# Interface edits in a nanobody designed against an ArsR family regulator

The target was a bacterial ArsR family transcriptional regulator.

Target sequence: MLEVLFGSKNAERVLQYLLSKESGYIREIAQFYEVSPSVIKKQLDKFELANIIVGKNLANIRMYELNKRYAFYEELVALLKKARSTYSDEERMKLIRKKRTRPRANNKPLIMRNKNEK

Starting nanobody, numbered sequentially along the chain: EVQLVESGGGLVQAGGSLRLFCAASGFTVSSYTMAWLRQAPGKRREWVADIDSDDETYYADSVKDRFTISRDNAKNTVSLQMNSLKPEDTAIYFCARGGDDDDGGDSTENFGMAYWGQGTQVTVSS

Predicted complex (target, then binder):
């Protein structure tokens, strides 16, 4: 739907994923859309360079999310939500369904945590 | 014209090794995502490995630590070294290139790839 504006279908896909799932890393986004990880990485790198998204290293993965400090964050979110509302019910439900994955590699079972882990 | 020609397929015993080659013409392999995919008879096409223009590599879980994708910029080729081969690795292996913005269409079996070779058969016997 916004492919022409963002330059590719995978560009729209990564933004829709991060809007709907709140965060994501390369492999899970690629698996969700059934594309190679490299095509997702290319779009994530483009958006991170422009500060539209932010990445954070968590243990052995890089987790991405939309940058709430991006100057046009609210306009971007509104545009993405409008586009998502035009998707088929199946596509929209796949996006808005909560993730059930716990992506964290953890050597310690923690009930209470306030530190950085490798 | 973009062309991809795979070679190096064949019959090999389980536990053996094979090296596939992809000769590219009409573009520079270092400028694009290059990938290997495979399709066994009666199964959906499966992504195997890719290498992007920054030399970052990714592997499917089923082949991680056994296969290595690499690129030879002087020969404009991509290769797939396949070690510790298993009968379930039996498939037609395709070399593919991403689109100009790594956008290859809407099919779930294209995995974001725009151009494809004709494939080379790999058969792993027990």
């Amino acid at each position: 739907m916004l492919e022409v504006l963002f330059g590719s279908k995978n560009a729209e896909r990564v933004l829709q994923y991060l809007l709907s799932k709140e965060s994501g890393y390369i492999r899970e986004i690629a698996q969700f859309y059934e594309v190679s990880p490299s095509v997702i990485k290319k779009q994530l790198d483009k958006f991170e360079l422009a500060n539209i998204i932010v990445g954070k290293n968590l243990a052995n993965i890089r987790m991405y999310e939309l940058n709430k400090r991006y100057a046009f964050y609210e306009e971007l979110v509104a545009l993405l939500k409008k586009a998502r509302s035009t998707y088929s019910d199946e596509e929209r439900m796949k996006l808005i369904r909560k993730k059930r994955t716990r992506p964290r590699a953890n050597n310690k079972p923690l009930i209470m945590r306030n530190k950085n882990e490798k | 014209e973009v062309q991809l020609v795979e070679s190096g397929g064949g019959l090999v015993q389980a536990g053996g090794s094979l090296r596939l080659f992809c000769a590219a013409s009409g573009f520079t392999v270092s400028s694009y995502t290059m990938a290997w995919l495979r399709q066994a008879p009666g199964k959906r096409r499966e992504w195997v490995a890719d290498i992007d223009s920054d030399d970052e590599t990714y592997y499917a879980d089923s082949v991680k630590d056994r296969f290595t994708i690499s690129r030879d910029n002087a020969k404009n080729t991509v290769s797939l070294q396949m070690n510790s081969l298993k009968p379930e690795d039996t498939a037609i292996y395709f070399c593919a290139r991403g689109g100009d913005d790594d956008d290859g269409g809407d099919s779930t079996e294209n995995f974001g790839m725009a151009y494809w070779g004709q494939g080379t058969q790999v058969t792993v016997s027990s």

Every structure and binding effect described here was a computational prediction, not a measurement.

## CDR1 and CDR3 around target residues 34–39

The first design carried T33->I in CDR1 of the binder, where the threonine only grazed target S38. Our model estimated that the edit boosted binding. The isoleucine packed against target S38 and V39, probably because its larger, nonpolar side chain covered this helical surface more fully. This design became the reference, the best so far and the basis for further edits.

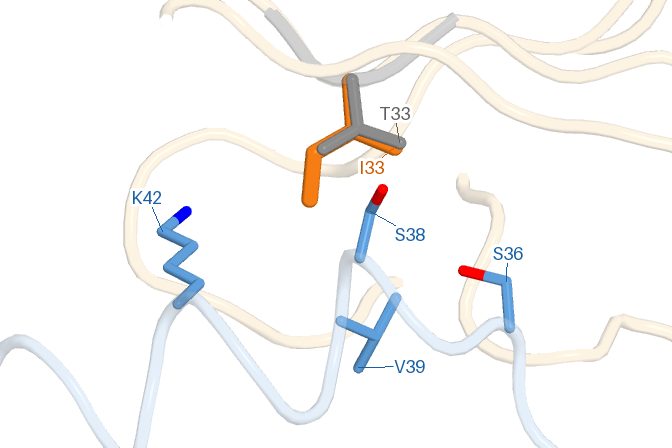
T33->I near target S36, S38, V39 and K42, with the old binder laid onto the new pose (old side chain gray, new orange, target residues blue). The close-ups each come from a single predicted structure, whose polar contacts are dashed; only those that persist from model to model count as bonds in the text.

I33->L exchanged that isoleucine, which lay against target S38 and V39, for its isomer. Swapping in leucine was predicted to leave a far weaker binder, and the reference kept I33. No reliable pose emerged. Since both residues are similarly hydrophobic, the site probably depended on shape, with isoleucine's branch close to the backbone fitting better.

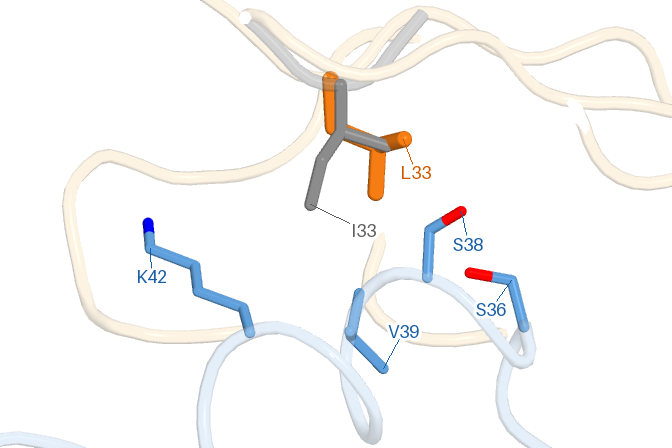
I33->L with target S36, S38, V39 and K42.

In CDR3, F111->I replaced a ring that rested on target E34 and V35, at a position whose backbone hydrogen-bonded to that of target S36. Taken on its own, the edit appeared to disfavor predicted binding and was dropped. Isoleucine kept the backbone bond and the V35 contact but lost E34, while binder W47 gained packing against target R27. The smaller side chain probably covered too little of the target loop.

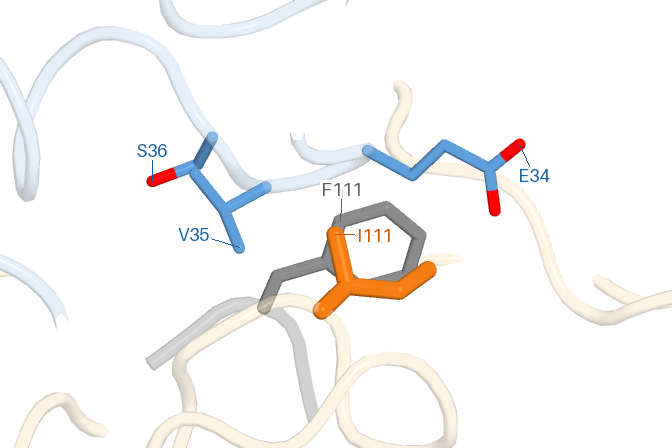
F111->I with target E34, V35 and S36.

## CDR2 positions 57 and 59

T57->D added a negative charge to CDR2 where the threonine had brushed target K118. The model estimated that binding was essentially unchanged, so the reference stood. The aspartate made only a glancing contact with target N116, and binder D106 gained packing against target K9. Position 57 seemed too peripheral for the charge to matter.

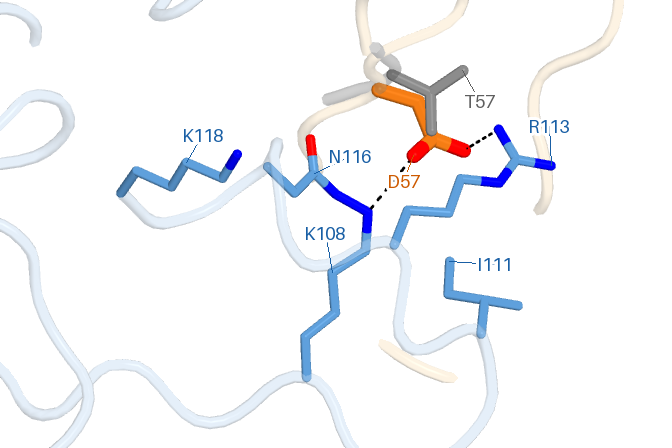
T57->D with target K108, I111, R113, N116 and K118.

Y59->F removed the hydroxyl from a binder residue that hydrogen-bonded to target R27 through its backbone. Swapping in phenylalanine was expected to leave an about equally good binder, and the edit was not kept. F59 had no consistent target contact in this model, and the result suggested that the hydroxyl contributed little.

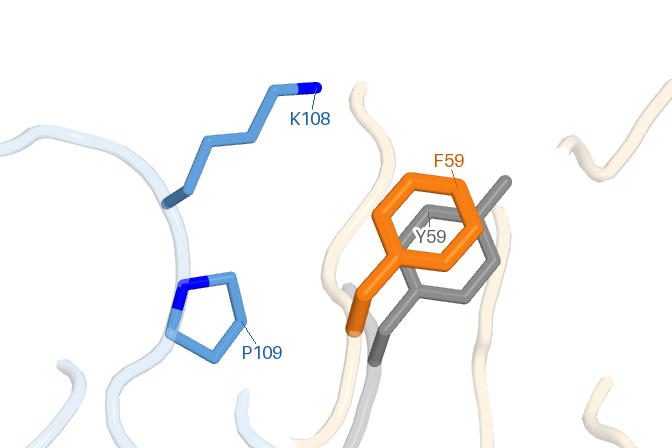
Y59->F with target K108 and P109.

## Binder residues facing target S36, S38 and V39

M113->T shortened a CDR3 methionine that lightly touched target S36 and V39. By itself, the edit appeared to strongly disfavor computed binding and was discarded. The complex could not be modelled with confidence. The methionine's sparse contacts did not explain so large a loss, but it may have supported the conformation of CDR3.

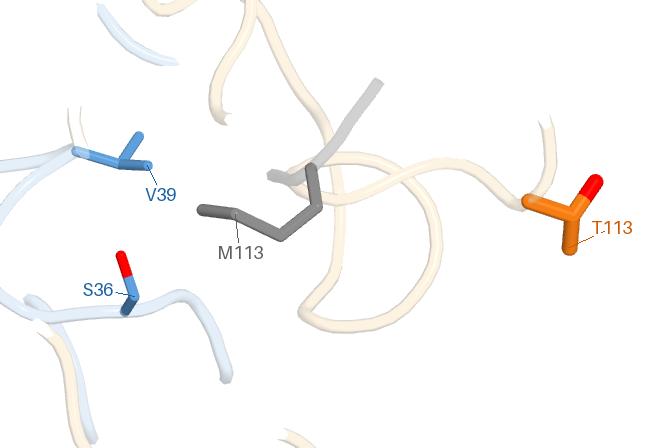
M113->T laid onto the reference pose, with target S36 and V39.

M113->E placed a longer, charged side chain at the same position, again replacing the light contact with target S36 and V39. Our model estimated that this greatly diminished binding, and M113 stayed. Again there was no dependable pose. The two results suggested that this position needed a nonpolar side chain, perhaps for packing within the nanobody.

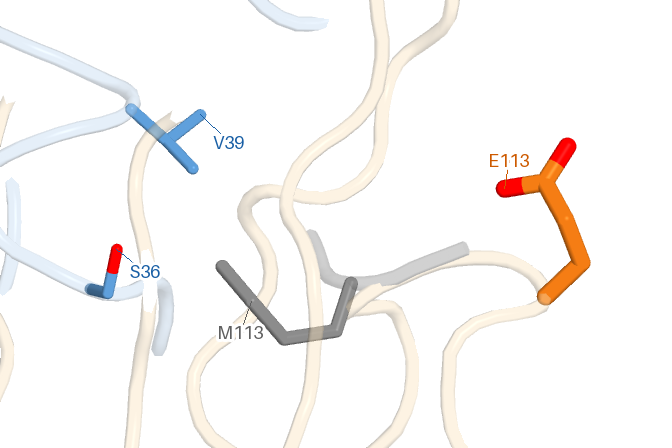
M113->E laid onto the reference pose, with target S36 and V39.

D50->Y/E56->I changed two acidic CDR2 residues. Binder D50 had hydrogen-bonded to target S36 and S38, including the S38 backbone, while binder E56 lay against target K41. Swapping in the pair was predicted to leave a much weaker binder, and neither edit was kept. The model found no convincing placement. A bulky tyrosine plausibly disrupted the serine hydrogen bonds, although the two edits' effects could not be separated.

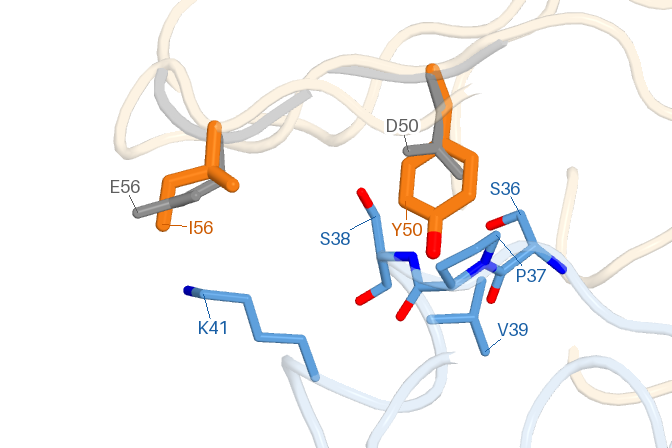
D50->Y/E56->I laid onto the reference pose, with target S36, P37, S38, V39 and K41.

## Contacts with target K9, R27 and the E34–S36 loop

Y59->F/D106->F combined the hydroxyl removal, at the residue whose backbone bonded to target R27, with replacement of a CDR3 aspartate that skimmed target K9. Taken together, the edits appeared to disfavor predicted binding and were dropped. F59 kept the backbone bond, and F106 packed against K9. Because Y59->F alone had been neutral, D106->F was the likelier cause, perhaps because a large hydrophobic ring was ill suited to this polar site.

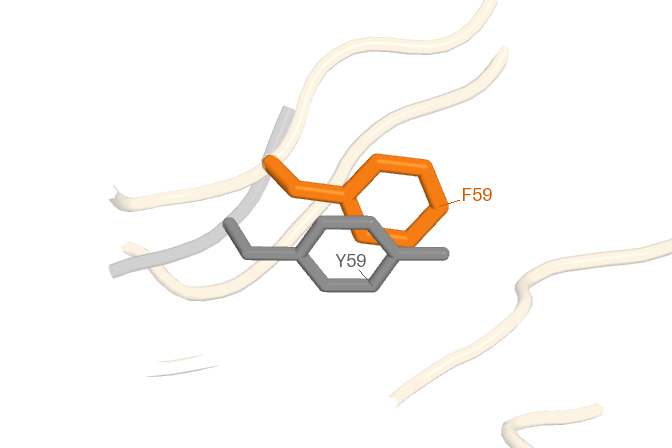
Y59->F in the paired design, with no target residue close enough to be drawn.

F111->W enlarged the binder ring that lay on target E34 and V35. The model estimated that the edit boosted binding, and this design became the reference. Tryptophan retained both contacts and the backbone bond to target S36. No new partner explained the gain, but a broader aromatic face may have covered the loop better, consistent with the loss predicted for isoleucine.

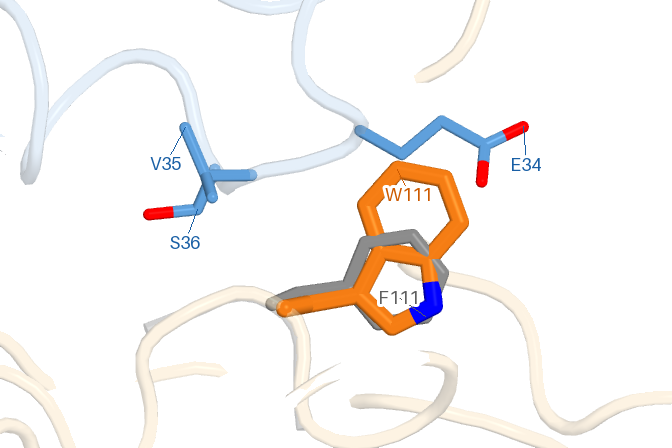
F111->W with target E34, V35 and S36.

## CDR2 against target residues 36–41

D50->R reversed the charge of the binder residue that hydrogen-bonded to target S36 and S38. Swapping in arginine was expected to leave a far weaker binder, so D50 was retained. No trustworthy pose was obtained. A short carboxylate can accept hydrogen bonds from serine hydroxyls and a backbone amide, a role that the long, positive arginine probably could not fill.

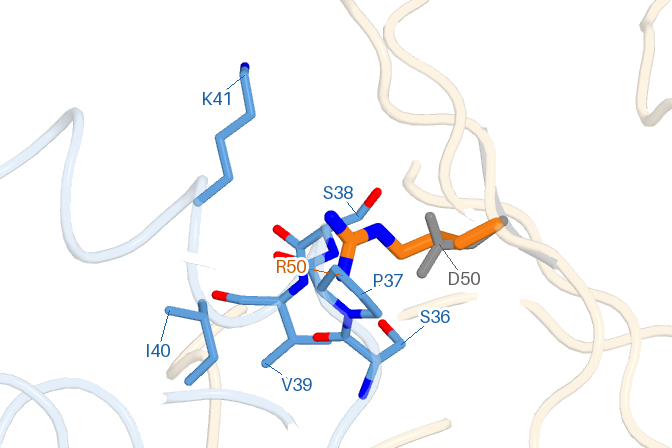
D50->R laid onto the reference pose, with target S36 through K41.

In D54->S/Y58->F, the original binder aspartate formed a salt bridge with target K41 but sat near the like-charged target D45. The tyrosine packed against target I26, P37, S38 and K41. Together, the edits appeared to favor predicted binding, and both entered the reference. S54 hydrogen-bonded to K41, F58 added target R27 to the ring's contacts, and binder E56 gained a salt bridge with K41. Reduced repulsion and better ring packing were both plausible contributors, but neither edit was tested alone.

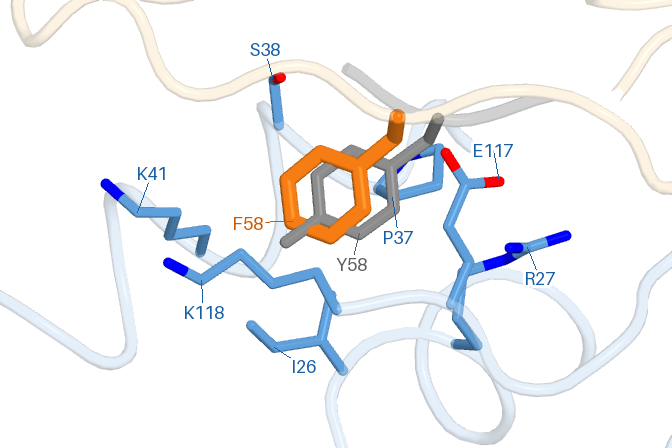
Y58->F with target I26, R27, P37, S38 and K41.

## CDR3 and the packing positions of CDR1 and CDR2

N110->E introduced a charge at a CDR3 position with no persistent target contact. Our model estimated that binding was about the same, and the edit was not adopted. The glutamate also found no steady partner, although the pose shifted and binder D106 lost its salt bridge with target K9. That bridge therefore seemed dispensable.

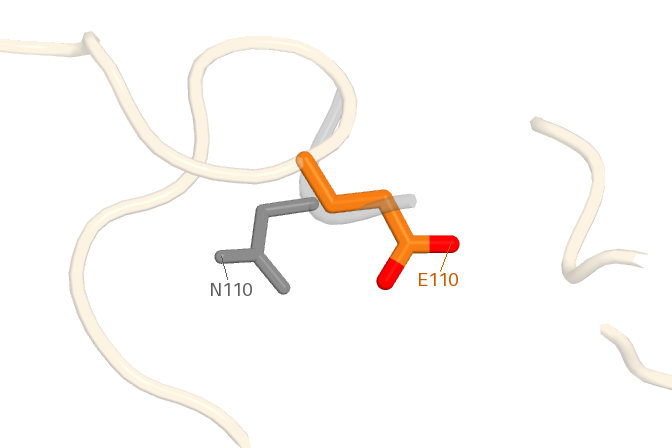
N110->E, with no target residue close enough to be drawn.

I33->T/T108->H restored the starting CDR1 residue and altered CDR3. In the reference, I33 packed against target S38, V39 and K42, and T108 against target E34. Swapping in both edits was predicted to leave a much weaker binder, and the reference stood. T33 reached only S38, and H108 hardly met E34. Lost packing at position 33 fitted the first design's result, although the histidine may have shared responsibility.

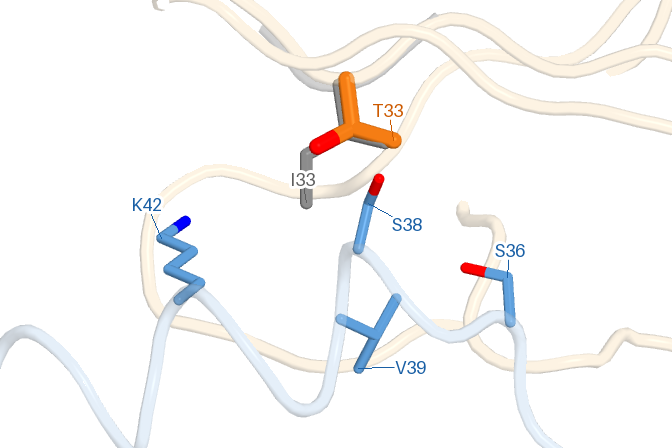
I33->T with target S36, S38, V39 and K42.

D106->G removed a CDR3 side chain that packed against target K9 and formed a salt bridge with it. Taken on its own, the edit appeared binding-neutral in the model and was not carried forward. Glycine made only marginal contact with K9. The bridge probably added little, as is common for ion pairs exposed to water, so the earlier phenylalanine more likely suffered from its bulk or hydrophobicity than from the missing charge.

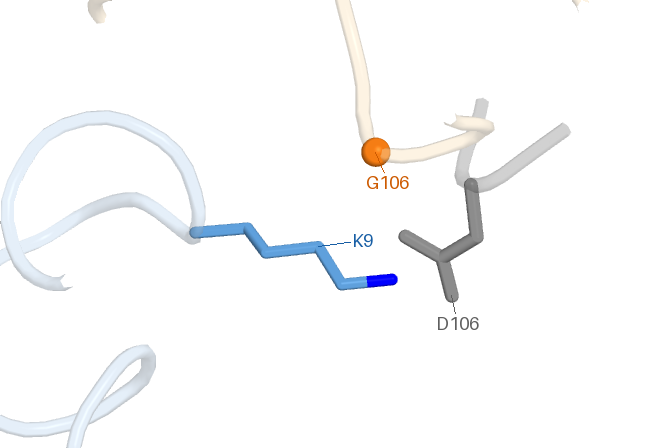
D106->G with target K9.

S54->M/F58->R replaced the CDR2 serine bonded to target K41 and the ring that contacted target I26, R27, P37, S38 and K41. The model estimated that the pair sharply diminished binding, and it was discarded. The binder could not be placed reliably. Arginine may have sacrificed ring packing while bringing positive charge near R27 and K41, and methionine lacked the serine's hydroxyl, but their shares of the loss were unknown.

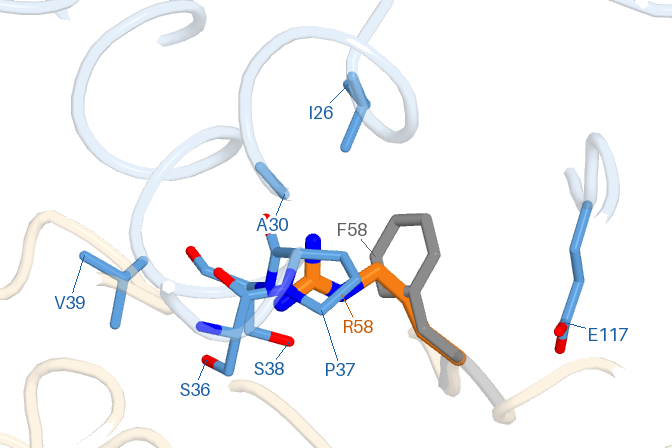
F58->R laid onto the reference pose, with target I26, A30, S36, P37, S38 and V39.

D101->N neutralized a CDR3 aspartate in faint contact with target G7, S8 and K42. Swapping in asparagine was expected to leave a comparably good binder, and the reference was unchanged. N101 lightly touched target G7, S8 and Q43, suggesting that charge mattered little at this loosely engaged position.

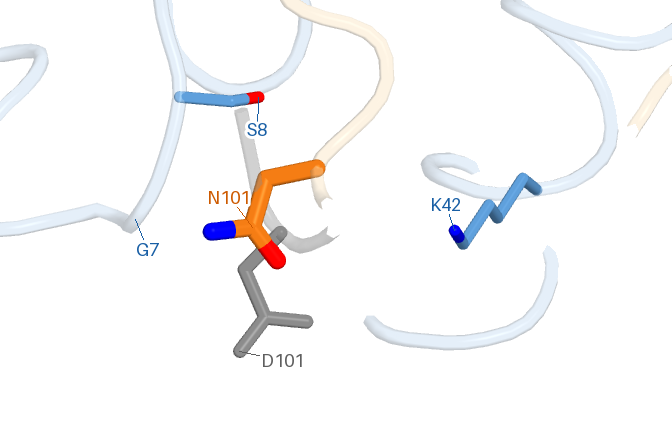
D101->N with target G7, S8 and K42.

## The interface as a whole

The best design carried T33->I/D54->S/Y58->F/F111->W. It was predicted to bind far better than the starting nanobody, with moderate confidence in the modelled interface.

Final sequence: EVQLVESGGGLVQAGGSLRLFCAASGFTVSSYIMAWLRQAPGKRREWVADIDSSDETFYADSVKDRFTISRDNAKNTVSLQMNSLKPEDTAIYFCARGGDDDDGGDSTENWGMAYWGQGTQVTVSS

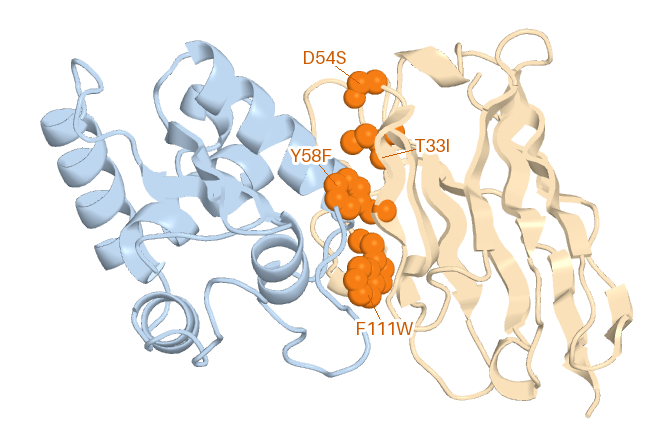
The final complex, with the target pale blue, the binder pale orange and the side chains that differ from the start as orange spheres.

The predictions favored a binder that enclosed target residues 34–42 with well-fitted nonpolar side chains and a few precise polar contacts. On the binder, this meant isoleucine at 33 against target S38, V39 and K42, an aromatic ring at 58 over target I26 and P37, and tryptophan at 111 on target E34 and V35. They also favored keeping binder D50 for its hydrogen bonds to target S36 and S38, and binder M113 despite its sparse contacts. In the best model, binder D52, S54 and E56 engaged target K41, with a neutral residue at 54 avoiding a like charge beside target D45.

The predictions argued against leucine or threonine at binder position 33, bulky or positive residues at 50, a smaller aliphatic residue at 111 and polar residues at 113. Less directly, they disfavored phenylalanine at 106 and the pairing of methionine at 54 with arginine at 58. The single edits tried at 57, 59, 101, 106 and 110 made little difference to predicted binding.